# Reading a minibinder's interface with a bacterial response regulator

The binder covers a patch of a bacterial response regulator where helices and loops meet, with hydrophobic side chains flanked by charged ones. It is a 63-residue minibinder and makes contact through its second and third helices.

Target: MNVRVLVVEDERDLADLITEALKKEMFTVDVCYDGEEGMYMALNEPFDVVILDIMLPVHDGWEILKSMRESGVNTPVLMLTALSDVEYRVKGLNMGADDYLPKPFDLRELIARVRALIRRKSESKSTKLVCGDLILDTATKKAYRGSKEIDLTKKEYQILEYLVMNKNRVVTKEELQEHLWSFDDEVFSDVLRSHIKNLRKKVDKGFKKKIIHTVRGIGYVARDE

Starting binder: SEADEIRRQIEDLERRTLAVNASQKVKTHALNLLAFARHYLSEGDYPKSRELIAMVRAILAAQ

Folding the sequences together gives this model.
């Protein structure tokens, strides 16, 4: 997946150097040198991160951030700030900035903070697991087969989630027990088998294509093939 | 050494930037370019470090 970064910075030398360094890190980079173009691009183009100087002509960085959040644009924002202080950090947090970096800054630190923001967004975006028409929403712990919500117990959801995370790979009984039960829990195979039986009734009963399969003597697999 | 010469030039420009009669915005900008010059010096990219030094000299000369 290609990552797009917007740089909004009125000092052209600095903006171009930041852009050059980010392109060397294999990002796609657009640059704006004032708050008017910066605001337009931030509101109208799908960026993965915005690097946003506070001190910009026309619209300052606070105005741009405010407009983004009021418009429902939740793109991660790294604010480039005047040196130091708690007041800017508190204001940035209250207005929805995701991180800040005081000037003058080290180029390595800028790149590291950009990568951290990308990682957080990527983790948030990956809230759904899919296997065929089975969908697990990992944020809400809900499961759906097609349009039908499936009512799972906590343990049933945990087993299904692990199988779908490893779809098309046989998961051994031992692997399931080690990942889903604590060290102090002694889980016999008939307990796991009972959970799988109930899970099959809930996930596969009434559907032509079965998701959950037993590999006799070994374990279980979630298939979408 | 080339590295020592570049380092001395950066240090001189840092002092001159702090002393120049210019706005805080101009000084901060020049110091940031010098921070990047130190970064490229540490990576052994002497041409890039010298390019950044030249940028700062031009900024200070315009003041």
């Amino acid at each position: 997946m290609n990552v797009r970064v917007l740089v909004v910075e009125d000092e052209r030398d600095l903006a171009d150097l930041i852009t050059e360094a980010l392109k060397k890190e294999m990002f796609t980079v657009d640059v704006c040198y004032d708050g008017e173009e910066g605001m337009y691009m931030a509101l109208n183009e799908p960026f993965d991160v915005v690097i946003l100087d506070i001190m910009l002509p026309v619209h300052d960085g606070w105005e741009i951030l405010k407009s983004m959040r009021e418009s429902g644009v939740n793109t991660p924002v790294l604010m480039l700030t005047a040196l130091s202080d708690v007041e800017y950090r508190v204001k940035g947090l209250n207005m929805g900035a995701d991180d800040y970096l005081p000037k003058p800054f080290d180029l390595r630190e800028l790149i590291a903070r950009v990568r951290a923001l990308i990682r957080r967004k990527s983790e948030s975006k990956s809230t759904k697991l899919v296997c065929g028409d089975l969908i697990l929403d990992t944020a809400t712990k809900k499961a759906y087969r097609g349009s039908k919500e499936i009512d799972l117990t906590k343990k049933e959801y945990q087993i299904l989630e692990y199988l779908v995370m490893n779809k098309n790979r046989v998961v051994t009984k031992e692997e399931l027990q080690e990942h889903l039960w604590s060290f102090d829990d002694e889980v016999f195979s008939d307990v796991l088998r009972s959970h799988i039986k109930n899970l099959r009734k809930k996930v596969d009963k009434g559907f032509k294509k079965k998701i959950i399969h037993t590999v006799r003597g070994i374990g279980y697999v979630a298939r979408d093939e | 050494s080339e590295a020592d010469e570049i380092r001395r030039q950066i240090e001189d420009l840092e002092r001159r930037t702090l002393a120049v009669n210019a706005s805080q915005k101009v000084k901060t900008h020049a110091l940031n370019l010098l921070a990047f010059a130190r970064h490229y010096l540490s990576e052994g990219d002497y041409p890039k470090s010298r390019e950044l030094i030249a940028m700062v000299r031009a900024i200070l000369a315009a003041q």

The structures come from modelling, and every effect on binding is predicted from them rather than measured. Each variant is compared with the current lead, initially the starting binder. Mutations are always in the binder.

## Isoleucine in place of Asn32, asparagine in place of Leu33

Asn32 rests against the target's Leu14, Pro104 and Phe105 and hydrogen-bonds to the Phe105 backbone. Leu33 only grazes target Asp13 and Leu17. Is this pair predicted to enhance affinity, reduce it or leave it alone?

To reduce it sharply, with no reliable binding arrangement emerging. Isoleucine's side chain cannot hydrogen-bond, a plausible cause, though either mutation could be responsible.

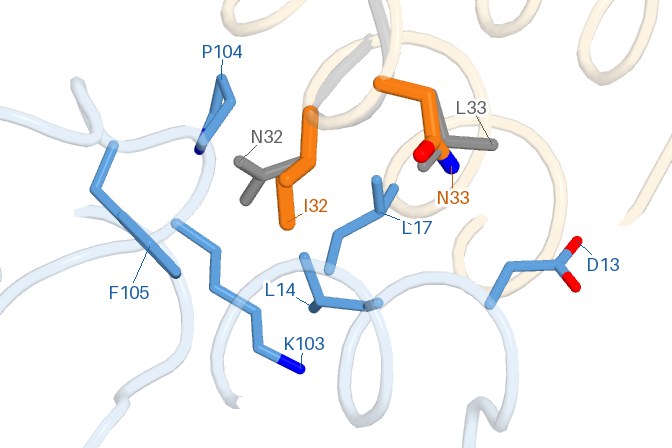
Isoleucine 32 and asparagine 33 overlaid on the earlier pose near target Leu14 and Phe105, with old side chains gray, new ones orange and target residues blue. Dashes in these pictures mark polar contacts in a single prediction; the text goes by what most predictions agree on, which may be fewer bonds.

## Proline in place of Leu31, glutamine in place of Tyr40

Leu31 touches target Pro104, and Tyr40 touches target Leu107. What consequence do these mutations have for predicted binding?

It becomes far weaker, and the binder's placement is uncertain. Proline may disrupt the second helix, while glutamine offers less hydrophobic surface.

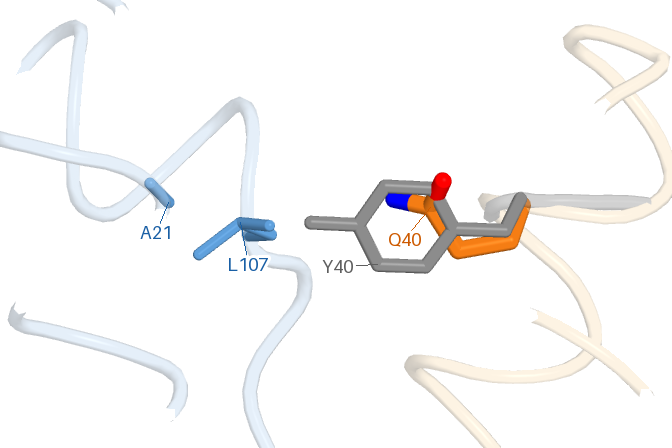
Glutamine 40 overlaid on the earlier pose near target Ala21 and Leu107.

## Tyrosine in place of Lys48

Lys48, on the third helix, forms a salt bridge with target Glu20. Is this a gain-of-affinity mutation?

No, predicted affinity falls steeply, and no convincing complex emerges. Tyrosine is bulky and uncharged, so losing the charge pair probably contributes.

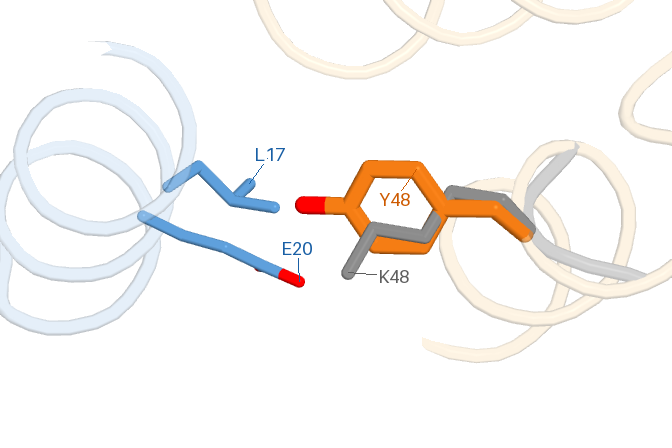
Tyrosine 48 overlaid on the earlier pose near target Leu17 and Glu20.

## Glutamine in place of Asn32

Asn32 combines packing with its hydrogen bond to the target's Phe105 backbone. Is glutamine expected to enhance or reduce affinity?

To enhance it, and this variant becomes the current lead. Gln32 keeps the hydrogen bond and the same neighbours, target Leu14, Pro104 and Phe105. Its extra methylene may let the amide reach the backbone more comfortably.

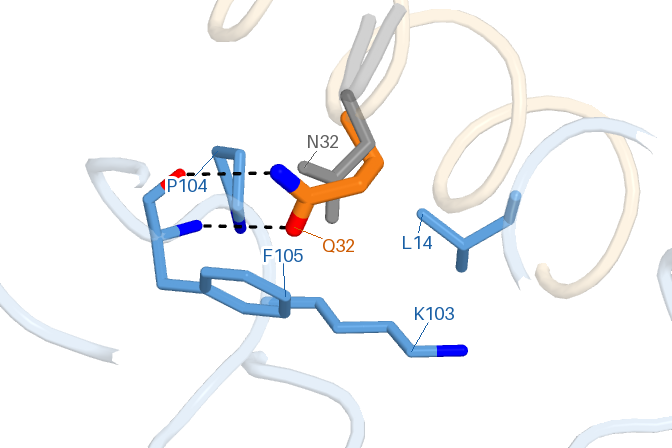
Glutamine 32 beside target Leu14, Pro104 and Phe105.

## Isoleucine in place of Thr28

Thr28 lies against target Lys103. Does isoleucine make the modelled association less stable?

No, it stays about the same, so the lead keeps threonine. Ile28 retains Lys103 and also reaches target Ala82. Both side chains are beta-branched, which may make them interchangeable here.

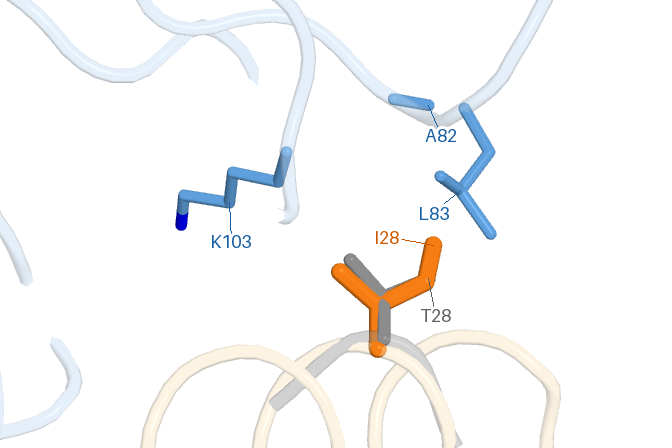
Isoleucine 28 beside target Ala82, Leu83 and Lys103.

## Lysine in place of Leu31

Leu31 meets the ring of target Pro104. Does the variant gain or lose predicted affinity?

It loses a great deal, and no dependable pose is found. A flexible, charged side chain probably makes a poor partner for that nonpolar ring.

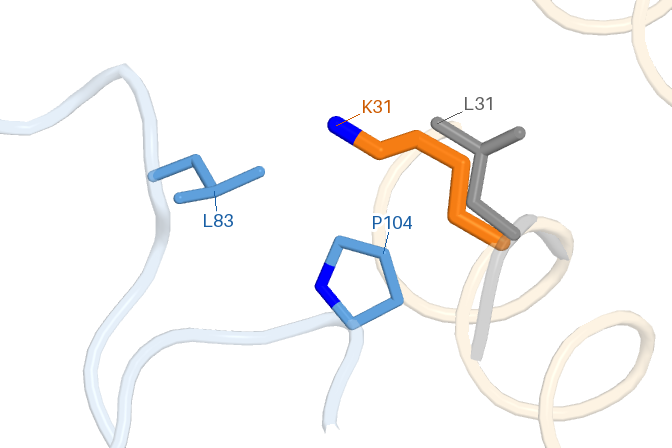
Lysine 31 overlaid on the earlier pose near target Leu83 and Pro104.

## Leucine in place of Phe36, arginine in place of Lys48

Phe36 nestles among target Leu14, Leu17, Ile18, Phe105 and Leu107, while Lys48 pairs with target Glu20. In the predictions, is this variant enhancing, reducing or neutral?

Strongly reducing. Arg48 keeps the salt bridge, but Leu36 reaches only Leu17 and Leu107. Binder Leu52 also loses Leu17, while Thr28 gains target Ala82. An underfilled hydrophobic pocket seems the likeliest cause, although arginine's share is unknown.

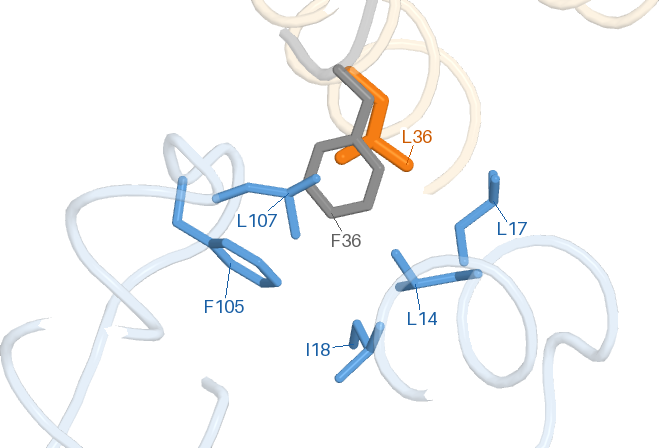
Leucine 36 with target Leu14, Leu17, Ile18, Phe105 and Leu107.

## Lysine in place of Leu31, valine in place of Ile53

Leu31 contacts target Pro104, whereas Ile53 has no lasting target contact. What happens to predicted binding?

It weakens greatly, leaving the pose unresolved. Lysine alone already does this, and valine evidently offers no rescue.

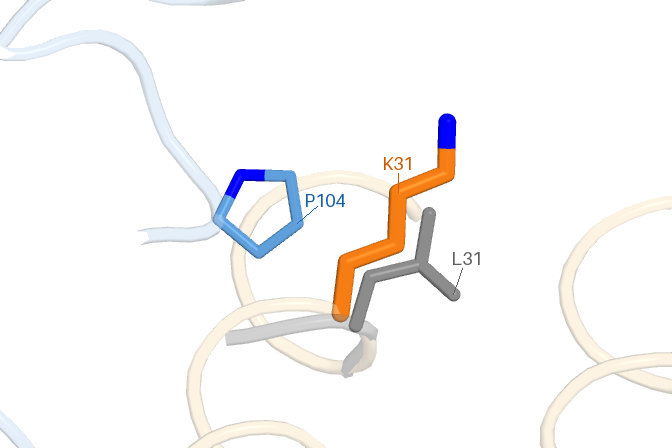
Lysine 31 overlaid on the earlier pose near target Pro104.

## Histidine in place of Phe36, isoleucine in place of Tyr40

Phe36 occupies the hydrophobic pocket, and Tyr40 just brushes target Leu107 in the current lead. Does this pair bring a gain in affinity?

No, a large loss is predicted, with no trustworthy pose. Histidine is aromatic but smaller and more polar, likely a poor match for the pocket. Isoleucine may contribute too.

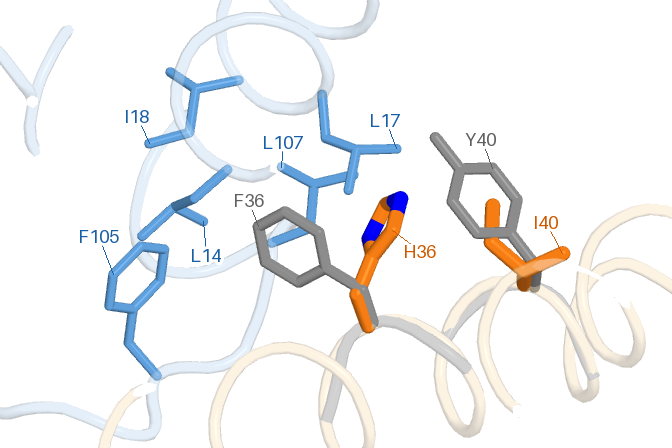
Histidine 36 and isoleucine 40 overlaid on the earlier pose near target Leu17, Phe105 and Leu107.

## Glutamine in place of Lys25, arginine in place of Leu33

Lys25 forms a salt bridge with target Asp10 and hydrogen-bonds to the backbone of target Met55. Leu33 leans on target Asp13. Should we expect enhanced or reduced affinity?

Much reduced, by prediction. Arg33 forms salt bridges with target Glu11 and Asp13, but Gln25 holds no steady contact. Binder His29 loses its hydrogen bond to Asp13, and Phe36 loses target Ile18. The new charge pairs apparently cannot offset these losses.

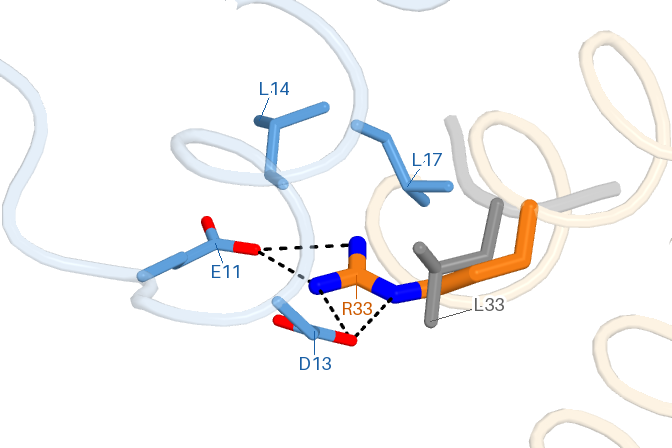
Arginine 33 beside target Glu11, Asp13, Leu14 and Leu17.

## Isoleucine in place of Gln32, valine in place of Phe36

Gln32 bonds to the target's Phe105 backbone, and Phe36 fills the neighbouring pocket. Does the modelled association become less stable?

Yes, far less, and the binder finds no clear position. Losing the amide and the large ring probably weakens adjacent anchors, and beta-branched residues also suit helices less well.

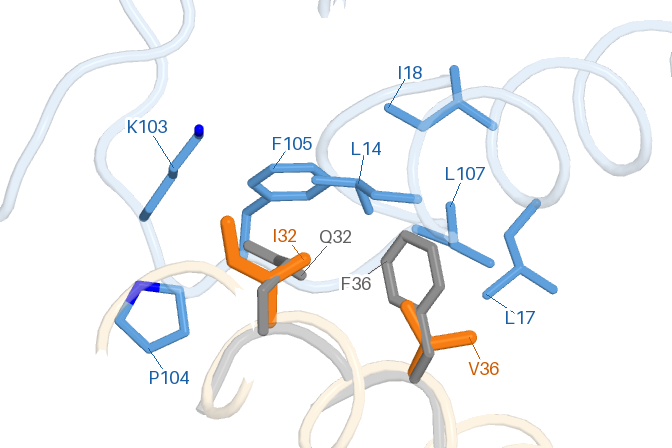
Isoleucine 32 and valine 36 overlaid on the earlier pose near target Leu14, Pro104 and Phe105.

## Arginine in place of Lys25, tyrosine in place of His29

Lys25 engages target Asp10 and the backbone of target Met55. His29 touches target Glu11 and hydrogen-bonds to Asp13. Is affinity predicted to rise or fall?

It falls. Arg25 keeps the salt bridge and Tyr29 still touches Glu11, but both hydrogen bonds disappear, as does binder Leu33's contact with Asp13. The larger side chains may fit this acidic edge less precisely.

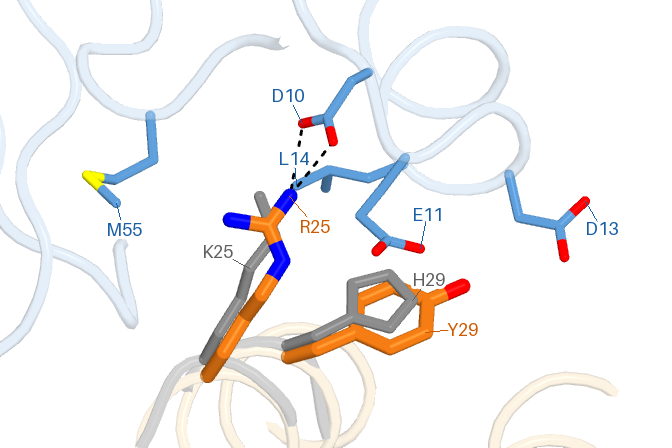
Arginine 25 and tyrosine 29 near target Asp10, Glu11, Asp13 and Met55.

## Alanine in place of Pro47, methionine in place of Glu51

Both positions lie in the third helix, without steady target contacts. Is the predicted effect enhancing, reducing or neutral?

Enhancing, so both mutations join Gln32 in the current lead. Neither new residue makes steady contact, so the contacts do not explain the gain. The pair may stabilise the helix, or removing glutamate may ease repulsion from the acidic target surface.

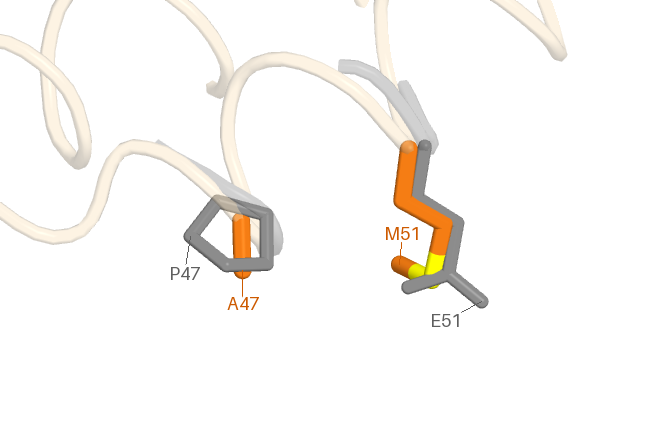
Alanine 47 and methionine 51, with no target residue close enough to draw.

## Leucine in place of Phe36, glycine in place of Glu43

Phe36 sits in the pocket, while Glu43 makes no regular target contact. How does predicted binding respond?

It becomes much weaker. Leu36 again reaches only target Leu17 and Leu107, and Gly43 has no steady partner. Binder Leu31 loses target Pro104, and Leu52 loses Leu17. The repeated pattern suggests leucine is too small, though glycine may also loosen the helix.

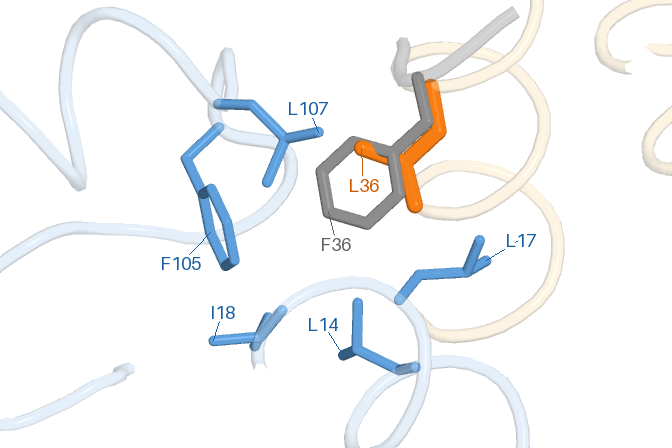
Leucine 36 amid target Leu14, Leu17, Ile18, Phe105 and Leu107.

## Phenylalanine in place of Tyr40

Tyr40 rests on target Leu107. Is removing its hydroxyl a gain-of-affinity mutation?

No, predicted affinity is essentially unchanged, and tyrosine stays. Phe40 keeps the contact, suggesting the hydroxyl is dispensable. Elsewhere, binder Lys25 gains a salt bridge with target Glu11, His29 gains packing against target Asp13 and Leu14, and Leu52 loses target Leu17.

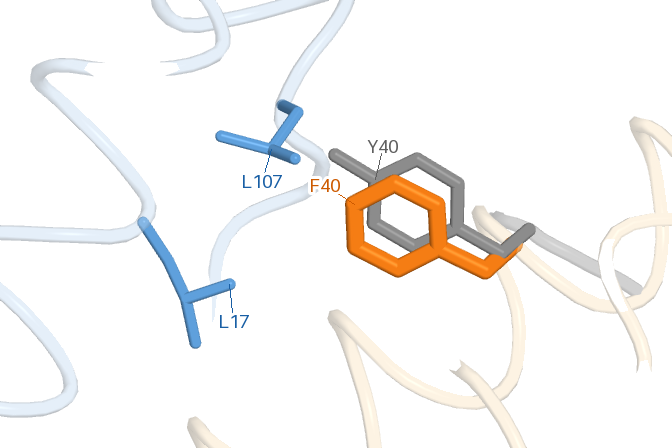
Phenylalanine 40 beside target Leu17 and Leu107.

## What this target wants from a binder

The best design carries Gln32, Ala47 and Met51. It has a confidently modelled interface and is predicted to bind far better than the starting binder.

Final binder: SEADEIRRQIEDLERRTLAVNASQKVKTHALQLLAFARHYLSEGDYAKSRMLIAMVRAILAAQ

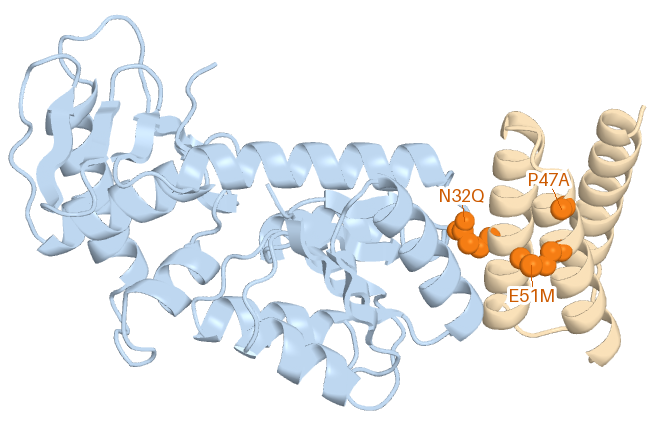
The final complex, with the target pale blue, the binder pale orange and the changed side chains as orange spheres.

The predictions favor a hydrophobic centre, with binder Phe36 among target Leu14, Leu17, Ile18, Phe105 and Leu107. Every variant that shrinks this residue fares much worse, although each carries a second mutation. Beside it, position 32 is best served by glutamine, whose amide bonds to the target's Phe105 backbone.

Around this centre, they favor keeping binder Leu31 against target Pro104 and an aromatic ring at position 40 against Leu107. Along the acidic edge, binder Lys25 pairs with Asp10, His29 bonds to Asp13, and Lys48 pairs with Glu20. Position 28 accepts threonine or isoleucine, and Ala47 with Met51 helps as a pair without steady target contact.

The predictions argue against lysine or proline at 31, a smaller or more polar residue at 36, and giving up the positive charge at 25 or 48. The clearest warnings are lysine at 31 and tyrosine at 48, each of which causes a large predicted loss by itself.